# Redesigning a minibinder against a Coprobacter lipocalin-like protein

The target is a lipocalin-like domain-containing protein from Coprobacter.

Target sequence: MIKKFLLLSTIILTLLFSGCNKDNENLIRGKWQLRHIDMPNNSQISTDSVFYSFQLNIFELATLVRGNDFSAEKANGIYSIKTDSIFMTITPSFMSTALKSPYYGWHTAEKNFAIKKLDHSALILSCNDTIYTFRKF

Starting binder sequence: LKIELPFKGEDDIEVLKVKSYVFYVTRKSVKFYDKKDKDKMEISLKLDDPEELRKVVEKMIEQIL

Predicted structure:
């Protein structure tokens, strides 16, 4: 009797932990608006024109380009999400566009983030002590 | 998982339907959406190498299955 309860409790606890990666994949799905970039030197950049979208290992970066016309510069790539991190790589066909775009901190095709917060409404990512704060769009 | 994409011409589009997802695949691009998504968010990817693109689409489908 007691051994059956311990086994059941272990299985339930294992299922909860095993769901963390799956939860992140479900939570990251969708469109996120970048709101703030906080740099280690206490500088902050605020924006409302940058969007990260995620679905099925494919991401899209979009920046609304202000001029006389509203338009978007876009770059696509592949991501991998883990319990505490996101690894992102822009595909070669968008390299020139991505590097010219003000996607704040994208100076190469690869960017690896630590996940500081991810829930249904908020995403906070960290890279090299720089903090990227998003809201669900 | 291995998917055959029998493109005959340059403009061919292969349509793949897997569960609630619809994929439109060409030699160098994929566009897809989830029919269950109220916003119908559509994401595309372009790659210069058709074989690399096929592998990416295979991984996307594996994630659905």
């Amino acid at each position: 009797m007691i051994k059956k309860f311990l086994l059941l409790s272990t299985i339930i606890l294992t299922l909860l932990f095993s769901g963390c990666n799956k939860d992140n994949e479900n939570l990251i799905r969708g469109k996120w608006q970048l709101r703030h970039i906080d740099m280690p030197n206490n500088s902050q950049i605020s924006t409302d024109s940058v969007f990260y979208s995620f679905q099925l290992n494919i991401f899209e970066l979009a920046t609304l380009v202000r001029g006389n016309d509203f338009s978007a510069e876009k770059a696509n790539g592949i991501y991998s999400i883990k319990t505490d991190s996101i690894f992102m790589t822009i595909t070669p066909s968008f390299m020139s566009t991505a590097l010219k775009s003000p996607y704040y901190g994208w100076h190469t095709a690869e960017k690896n983030f630590a996940i500081k917060k991810l829930d249904h409404s908020a995403l906070i990512l960290s890279c090299n002590d720089t903090i990227y704060t998003f809201r669900k769009f | 998982l291995k998917i055959e994409l029998p493109f005959k011409g340059e403009d061919d589009i292969e349509v793949l339907k897997v569960k609630s997802y619809v994929f439109y695949v060409t030699r160098k691009s994929v566009k897809f959406y989830d029919k269950k998504d109220k916003d119908k968010m559509e994401i595309s990817l372009k790659l210069d190498d058709p074989e690399e693109l096929r592998k990416v689409v295979e991984k996307m489908i594996e994630q659905i299955l």

Nothing here is measured in a lab: the structures are computed, and each outcome is judged from the predicted interface.

## 1. K46S

K46S, on the binder's fourth strand, ranks better than the start and becomes the incumbent. Lysine lies against target F94 and makes a backbone hydrogen bond to T91, whereas serine only grazes target T91 and P92. Shedding a long, flexible, charged side chain may help, but the contacts do not explain the gain.

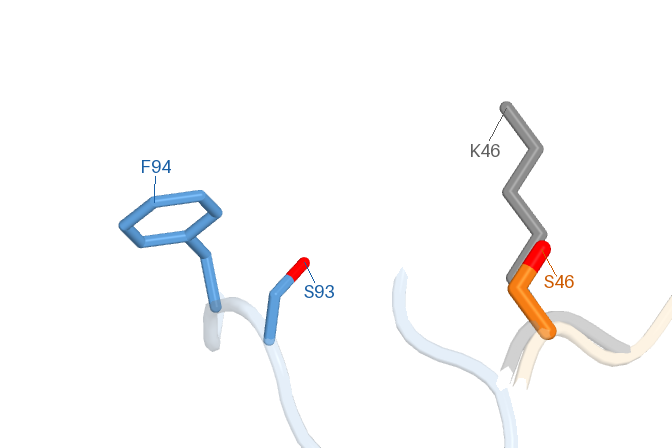
K46S, with the old side chain gray, the new one orange, and target S93 and F94 blue. Only one of the repeated predictions is pictured each time, with dashes for its possible hydrogen bonds; some don't hold up in repeat predictions, and the text doesn't count them.

## 2. Y21V

With Y21V on the second strand, predicted affinity decreases sharply. Tyrosine hydrogen-bonds to target R29 and Q55 and packs against Q55 and L56. Valine, short and without a hydroxyl, only brushes L56, and binder F23 loses that contact too. Tyrosine stays, and its reach and polar tip probably both matter.

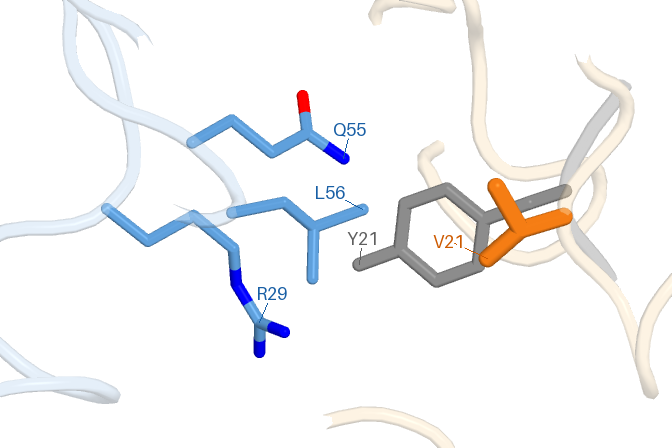
Y21V beside target R29, Q55 and L56.

## 3. V56I

V56I, in the binder's helix, ranks about level with the incumbent and is not kept. Valine skims target I58 and I78, while the larger isoleucine settles against I78, to no evident advantage.

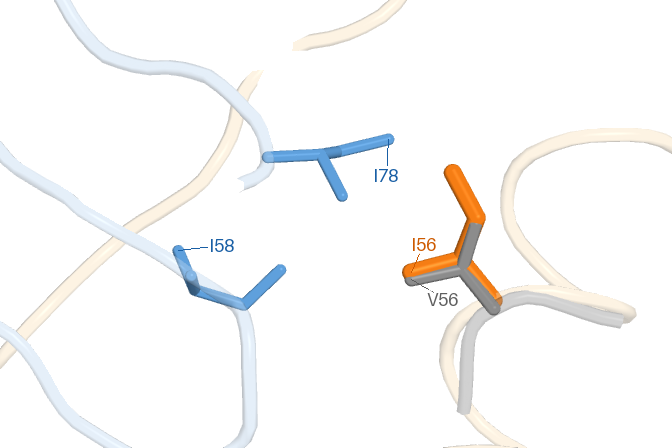
V56I near target I58 and I78.

## 4. F23H/S44T

F23H/S44T is predicted to impair binding severely and is discarded. In the incumbent, F23 rests on target L56 and S44 makes a backbone hydrogen bond to target N76. The variant cannot be placed reliably, so its contacts are unknown. Polar histidine may suit the leucine poorly, but either mutation could be responsible.

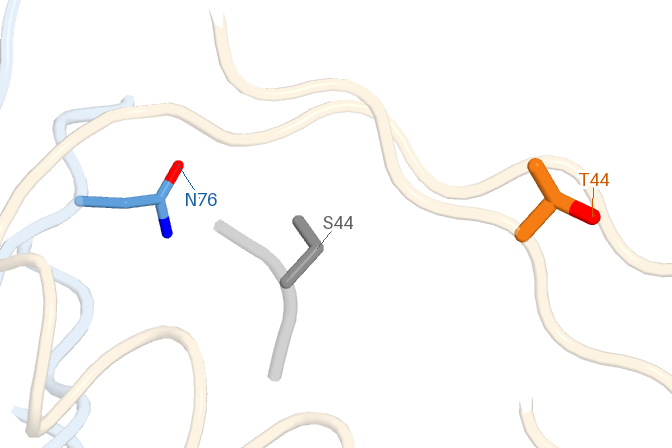
S44T beside target N76, with the variant overlaid on the earlier design's pose.

## 5. F32Y/S46E

The modelled interaction gets weaker with F32Y/S46E, so the incumbent stands. On the third strand, tyrosine keeps phenylalanine's contacts with target Q55, L56 and I58 and adds a hydrogen bond to the Q55 backbone. Glutamate restores the contacts lysine had with target T91 and F94, and binder D34 gains a salt bridge to target R29. These additions leave the decline unexplained.

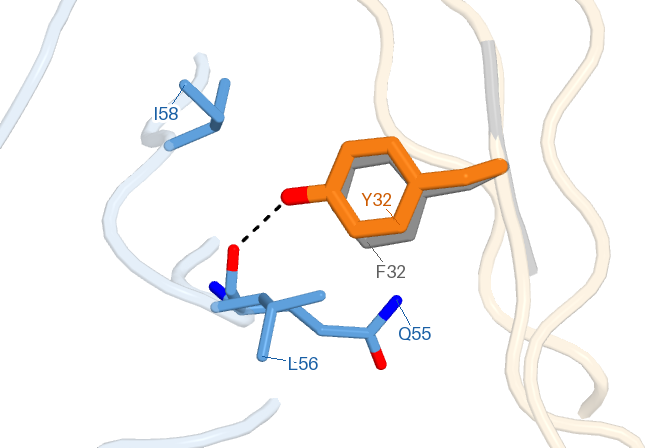
F32Y among target Q55, L56 and I58.

## 6. I43F/S46P

I43F/S46P ranks worse and is dropped. Phenylalanine covers target S53, F54, Q55 and I58 as isoleucine does, and proline meets target F94. Binder L45 trades target N76 for I78, while binder M41 and L47 lose target Q55 and T91, respectively. The bulky ring or proline's constrained backbone may unsettle the fourth strand.

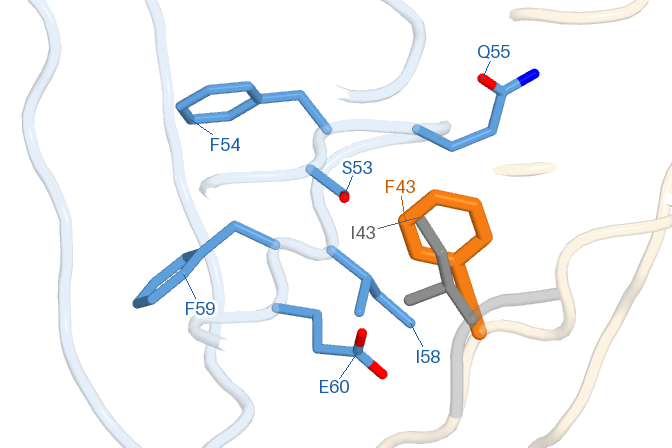
I43F against target S53, F54, Q55, I58, F59 and E60.

## 7. M41W

The M41W design is predicted to bind more weakly and is set aside. Methionine, in a binder loop, contacts target G30, K31 and Q55. Tryptophan keeps only G30 and Q55, and binder I43 loses Q55, although binder D34 gains a salt bridge to target R29. The double ring may be too large here.

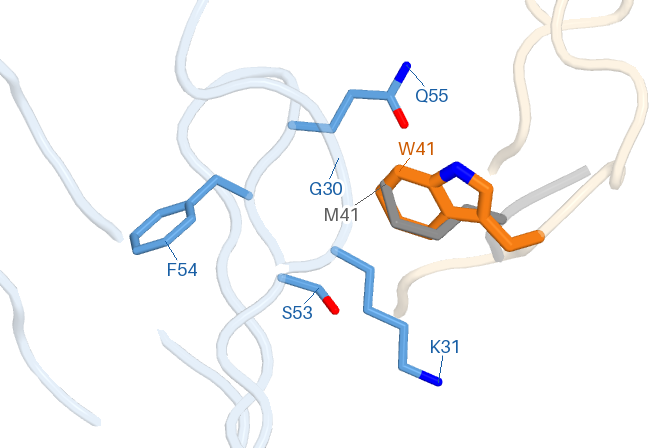
M41W near target G30, K31, S53, F54 and Q55.

## 8. L45N

Predicted affinity decreases with L45N, so leucine remains. From the fourth strand, it packs against target I58, N76, G77 and T91. Asparagine loses G77 but hydrogen-bonds to T91, and binder S46 gains a backbone hydrogen bond to target N76. These polar links apparently cannot replace leucine's hydrophobic packing.

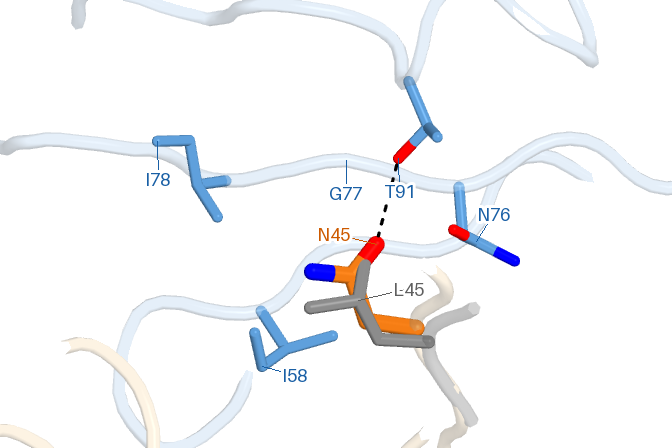
L45N among target I58, N76, G77, I78 and T91.

## 9. M41F/E52V

M41F/E52V is predicted to improve binding, and both mutations join K46S in the incumbent. Phenylalanine keeps target G30 and Q55 and exchanges K31 for S53. In the binder's helix, valine reaches target I12, where glutamate had no stable partner. Binder D34 and D37 form salt bridges with target R29, binder S46 gains a backbone hydrogen bond to target N76, and binder Y21 stops packing against target Q55. Either new hydrophobic side chain could account for the gain.

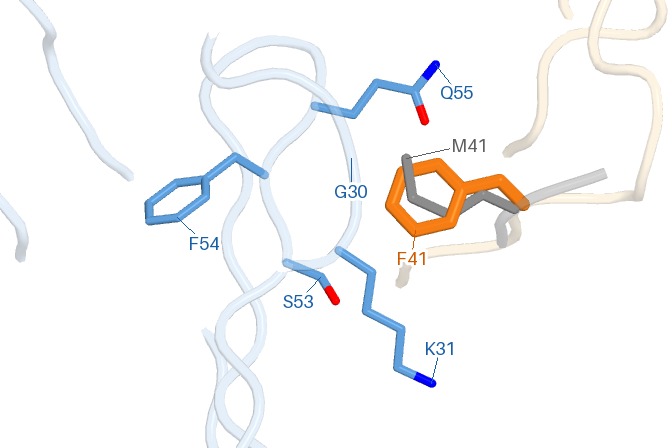
M41F near target G30, K31, S53, F54 and Q55, with the old binder overlaid on the new pose.

## 10. I43L

With I43L, the modelled interaction gets stronger, giving a new incumbent. Leucine retains target S53, F54, I58 and E60 and contacts Q55 in place of F59. Binder F41 also gains a backbone hydrogen bond to target Q55. The side chain's size is unchanged, so moving its branch point outward probably improves the fit.

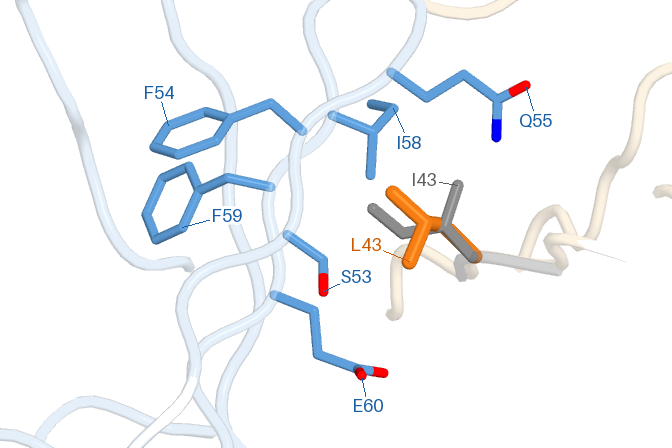
I43L against target S53, F54, Q55, I58, F59 and E60.

## 11. D49T

D49T leaves predicted affinity essentially unchanged and is not adopted. The loop aspartate has no lasting target contact. Threonine meets target L8, and binder D48 forms a salt bridge with target K4, but these contacts seem to add little.

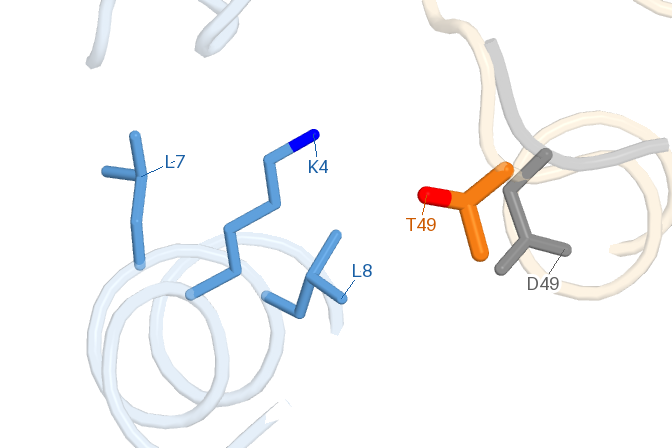
D49T near target K4, L7 and L8.

## 12. F41W/L43F

F41W/L43F ranks far worse than the incumbent and is rejected. Tryptophan loses phenylalanine's packing against target G30, S53, F54 and Q55, along with the backbone hydrogen bond. Binder residue 43 loses target I58 and E60, and binder D37 parts from target R29. Enlarging both neighbors plausibly crowds their shared patch.

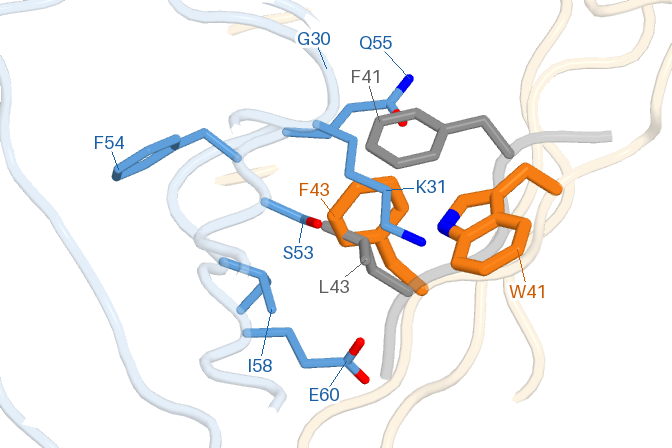
F41W/L43F with target G30, K31, S53, F54, Q55, I58 and E60.

## 13. V52F

V52F makes no clear difference to the ranking, so valine stays. In the incumbent it lightly touches target L8 and I11, while phenylalanine packs against L8. Extra bulk beside this target helix appears tolerated but unrewarded.

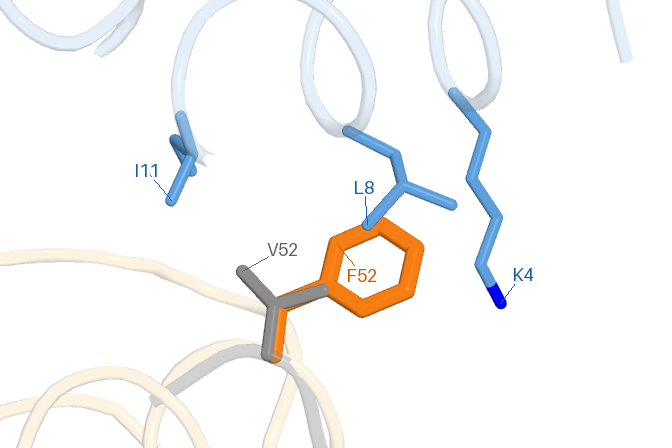
V52F beside target K4, L8 and I11.

## 14. L47E

The L47E design is predicted to bind about as well as the incumbent, which is retained. The loop leucine rests on target T91, which glutamate scarcely reaches. Binder L45 and K59 also lose target T91 and L15, respectively, suggesting that this packing is dispensable.

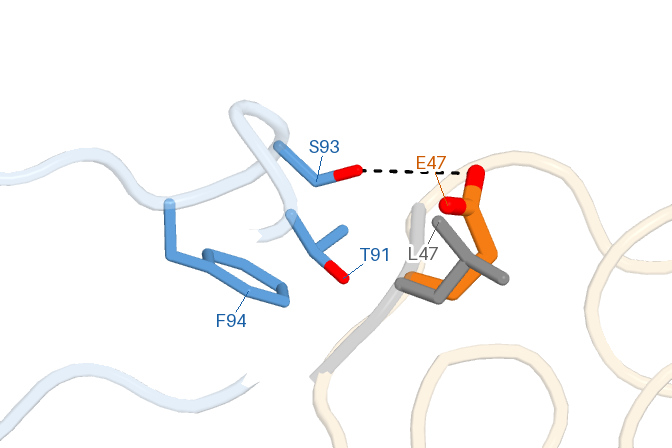
L47E near target T91, S93 and F94, with the old binder overlaid on the new pose.

## 15. D49E

Predicted affinity holds steady with D49E, which is not carried forward. Glutamate reaches farther than the unengaged aspartate, packing against target K4 and L8 and forming a salt bridge with K4. Competition from water may offset the value of that charge pair.

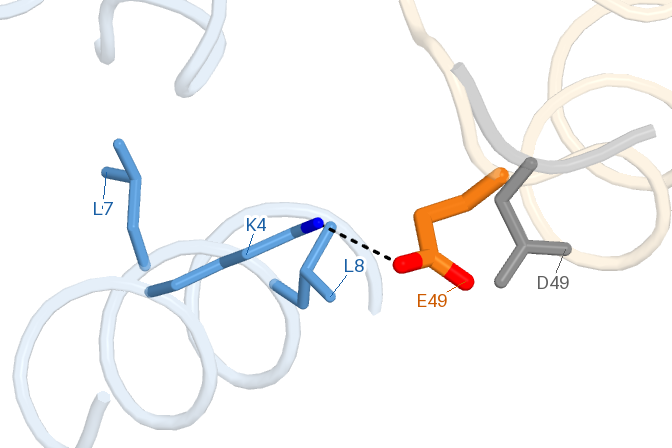
D49E beside target K4, L7 and L8.

## 16. F41N/Q63E

F41N/Q63E is predicted to impair binding, and the incumbent stands. Asparagine gives up phenylalanine's hold on target G30 and S53 through Q55. In the binder's helix, glutamine packs against target L56, whereas glutamate only skims G19, L56 and N57. Binder D37 loses its salt bridge to target R29, though binder Y21 gains a hydrogen bond to target Q55. Lost packing at either mutated position could be the cause.

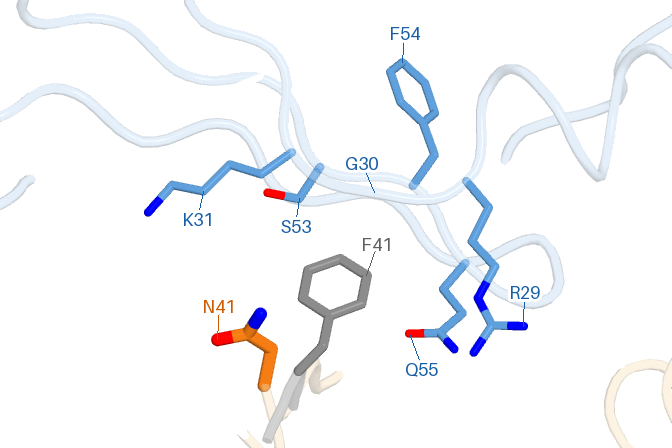
F41N near target R29, G30, K31, S53, F54 and Q55.

## 17. M60A

M60A, in the helix, ranks about the same and is not kept. Methionine contacts target L56 and I58, and alanine retains only L56. Binder F41 loses its backbone hydrogen bond to target Q55, but binder V56 and K59 now meet target I58 and S18, respectively, perhaps compensating.

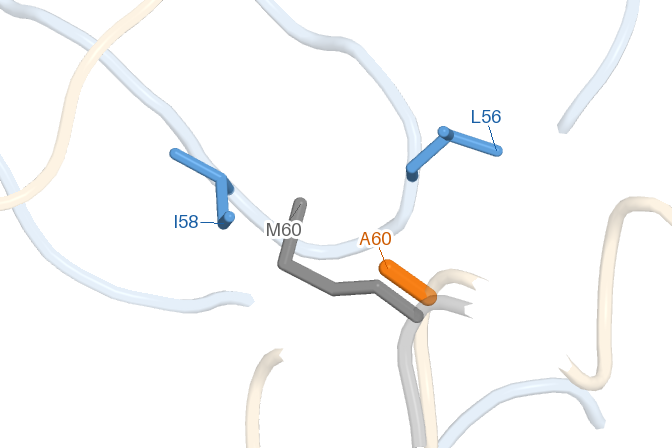
M60A beside target L56 and I58.

## What this target wants from a binder

The best design carries M41F/I43L/K46S/E52V. It ranks far better than the start, and its interface is predicted with confidence.

Final binder sequence: LKIELPFKGEDDIEVLKVKSYVFYVTRKSVKFYDKKDKDKFELSLSLDDPEVLRKVVEKMIEQIL

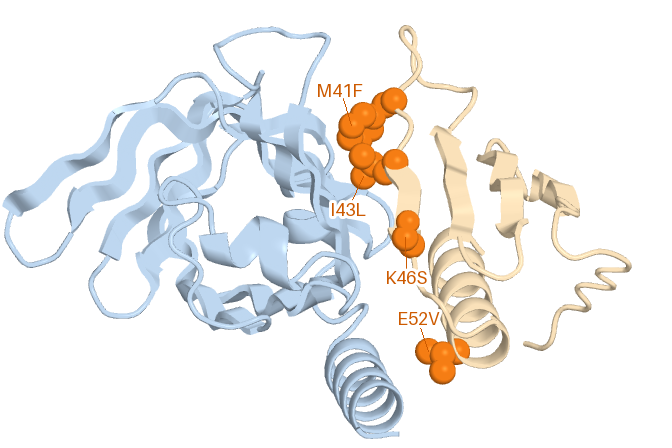
The final complex, with the target pale blue, the binder pale orange and the mutated side chains as orange spheres.

The predictions favor hydrophobic coverage of the target from S53 to I58, extending to G30 and N76. On the binder, that means leucine at 43 and 45 and phenylalanine at 41, although the gain with F41 is never separated from V52. Binder Y21, F23 and F32 gather around target L56, with the clearest evidence for keeping Y21.

Among polar residues, the predictions favor a small serine at binder position 46. In the final model, binder S44 and S46 make backbone hydrogen bonds to target N76, S46 also bonds to target T91, and binder D34 and D37 pair with target R29.

The predictions disfavor valine at binder position 21, tryptophan at 41 and asparagine at 45. Phenylalanine at 43, glutamate or proline at 46, F23H/S44T and F41N/Q63E also fare poorly, though only as paired mutations. The single mutations tried at 47, 49, 52, 56 and 60 change little, even when they add contacts.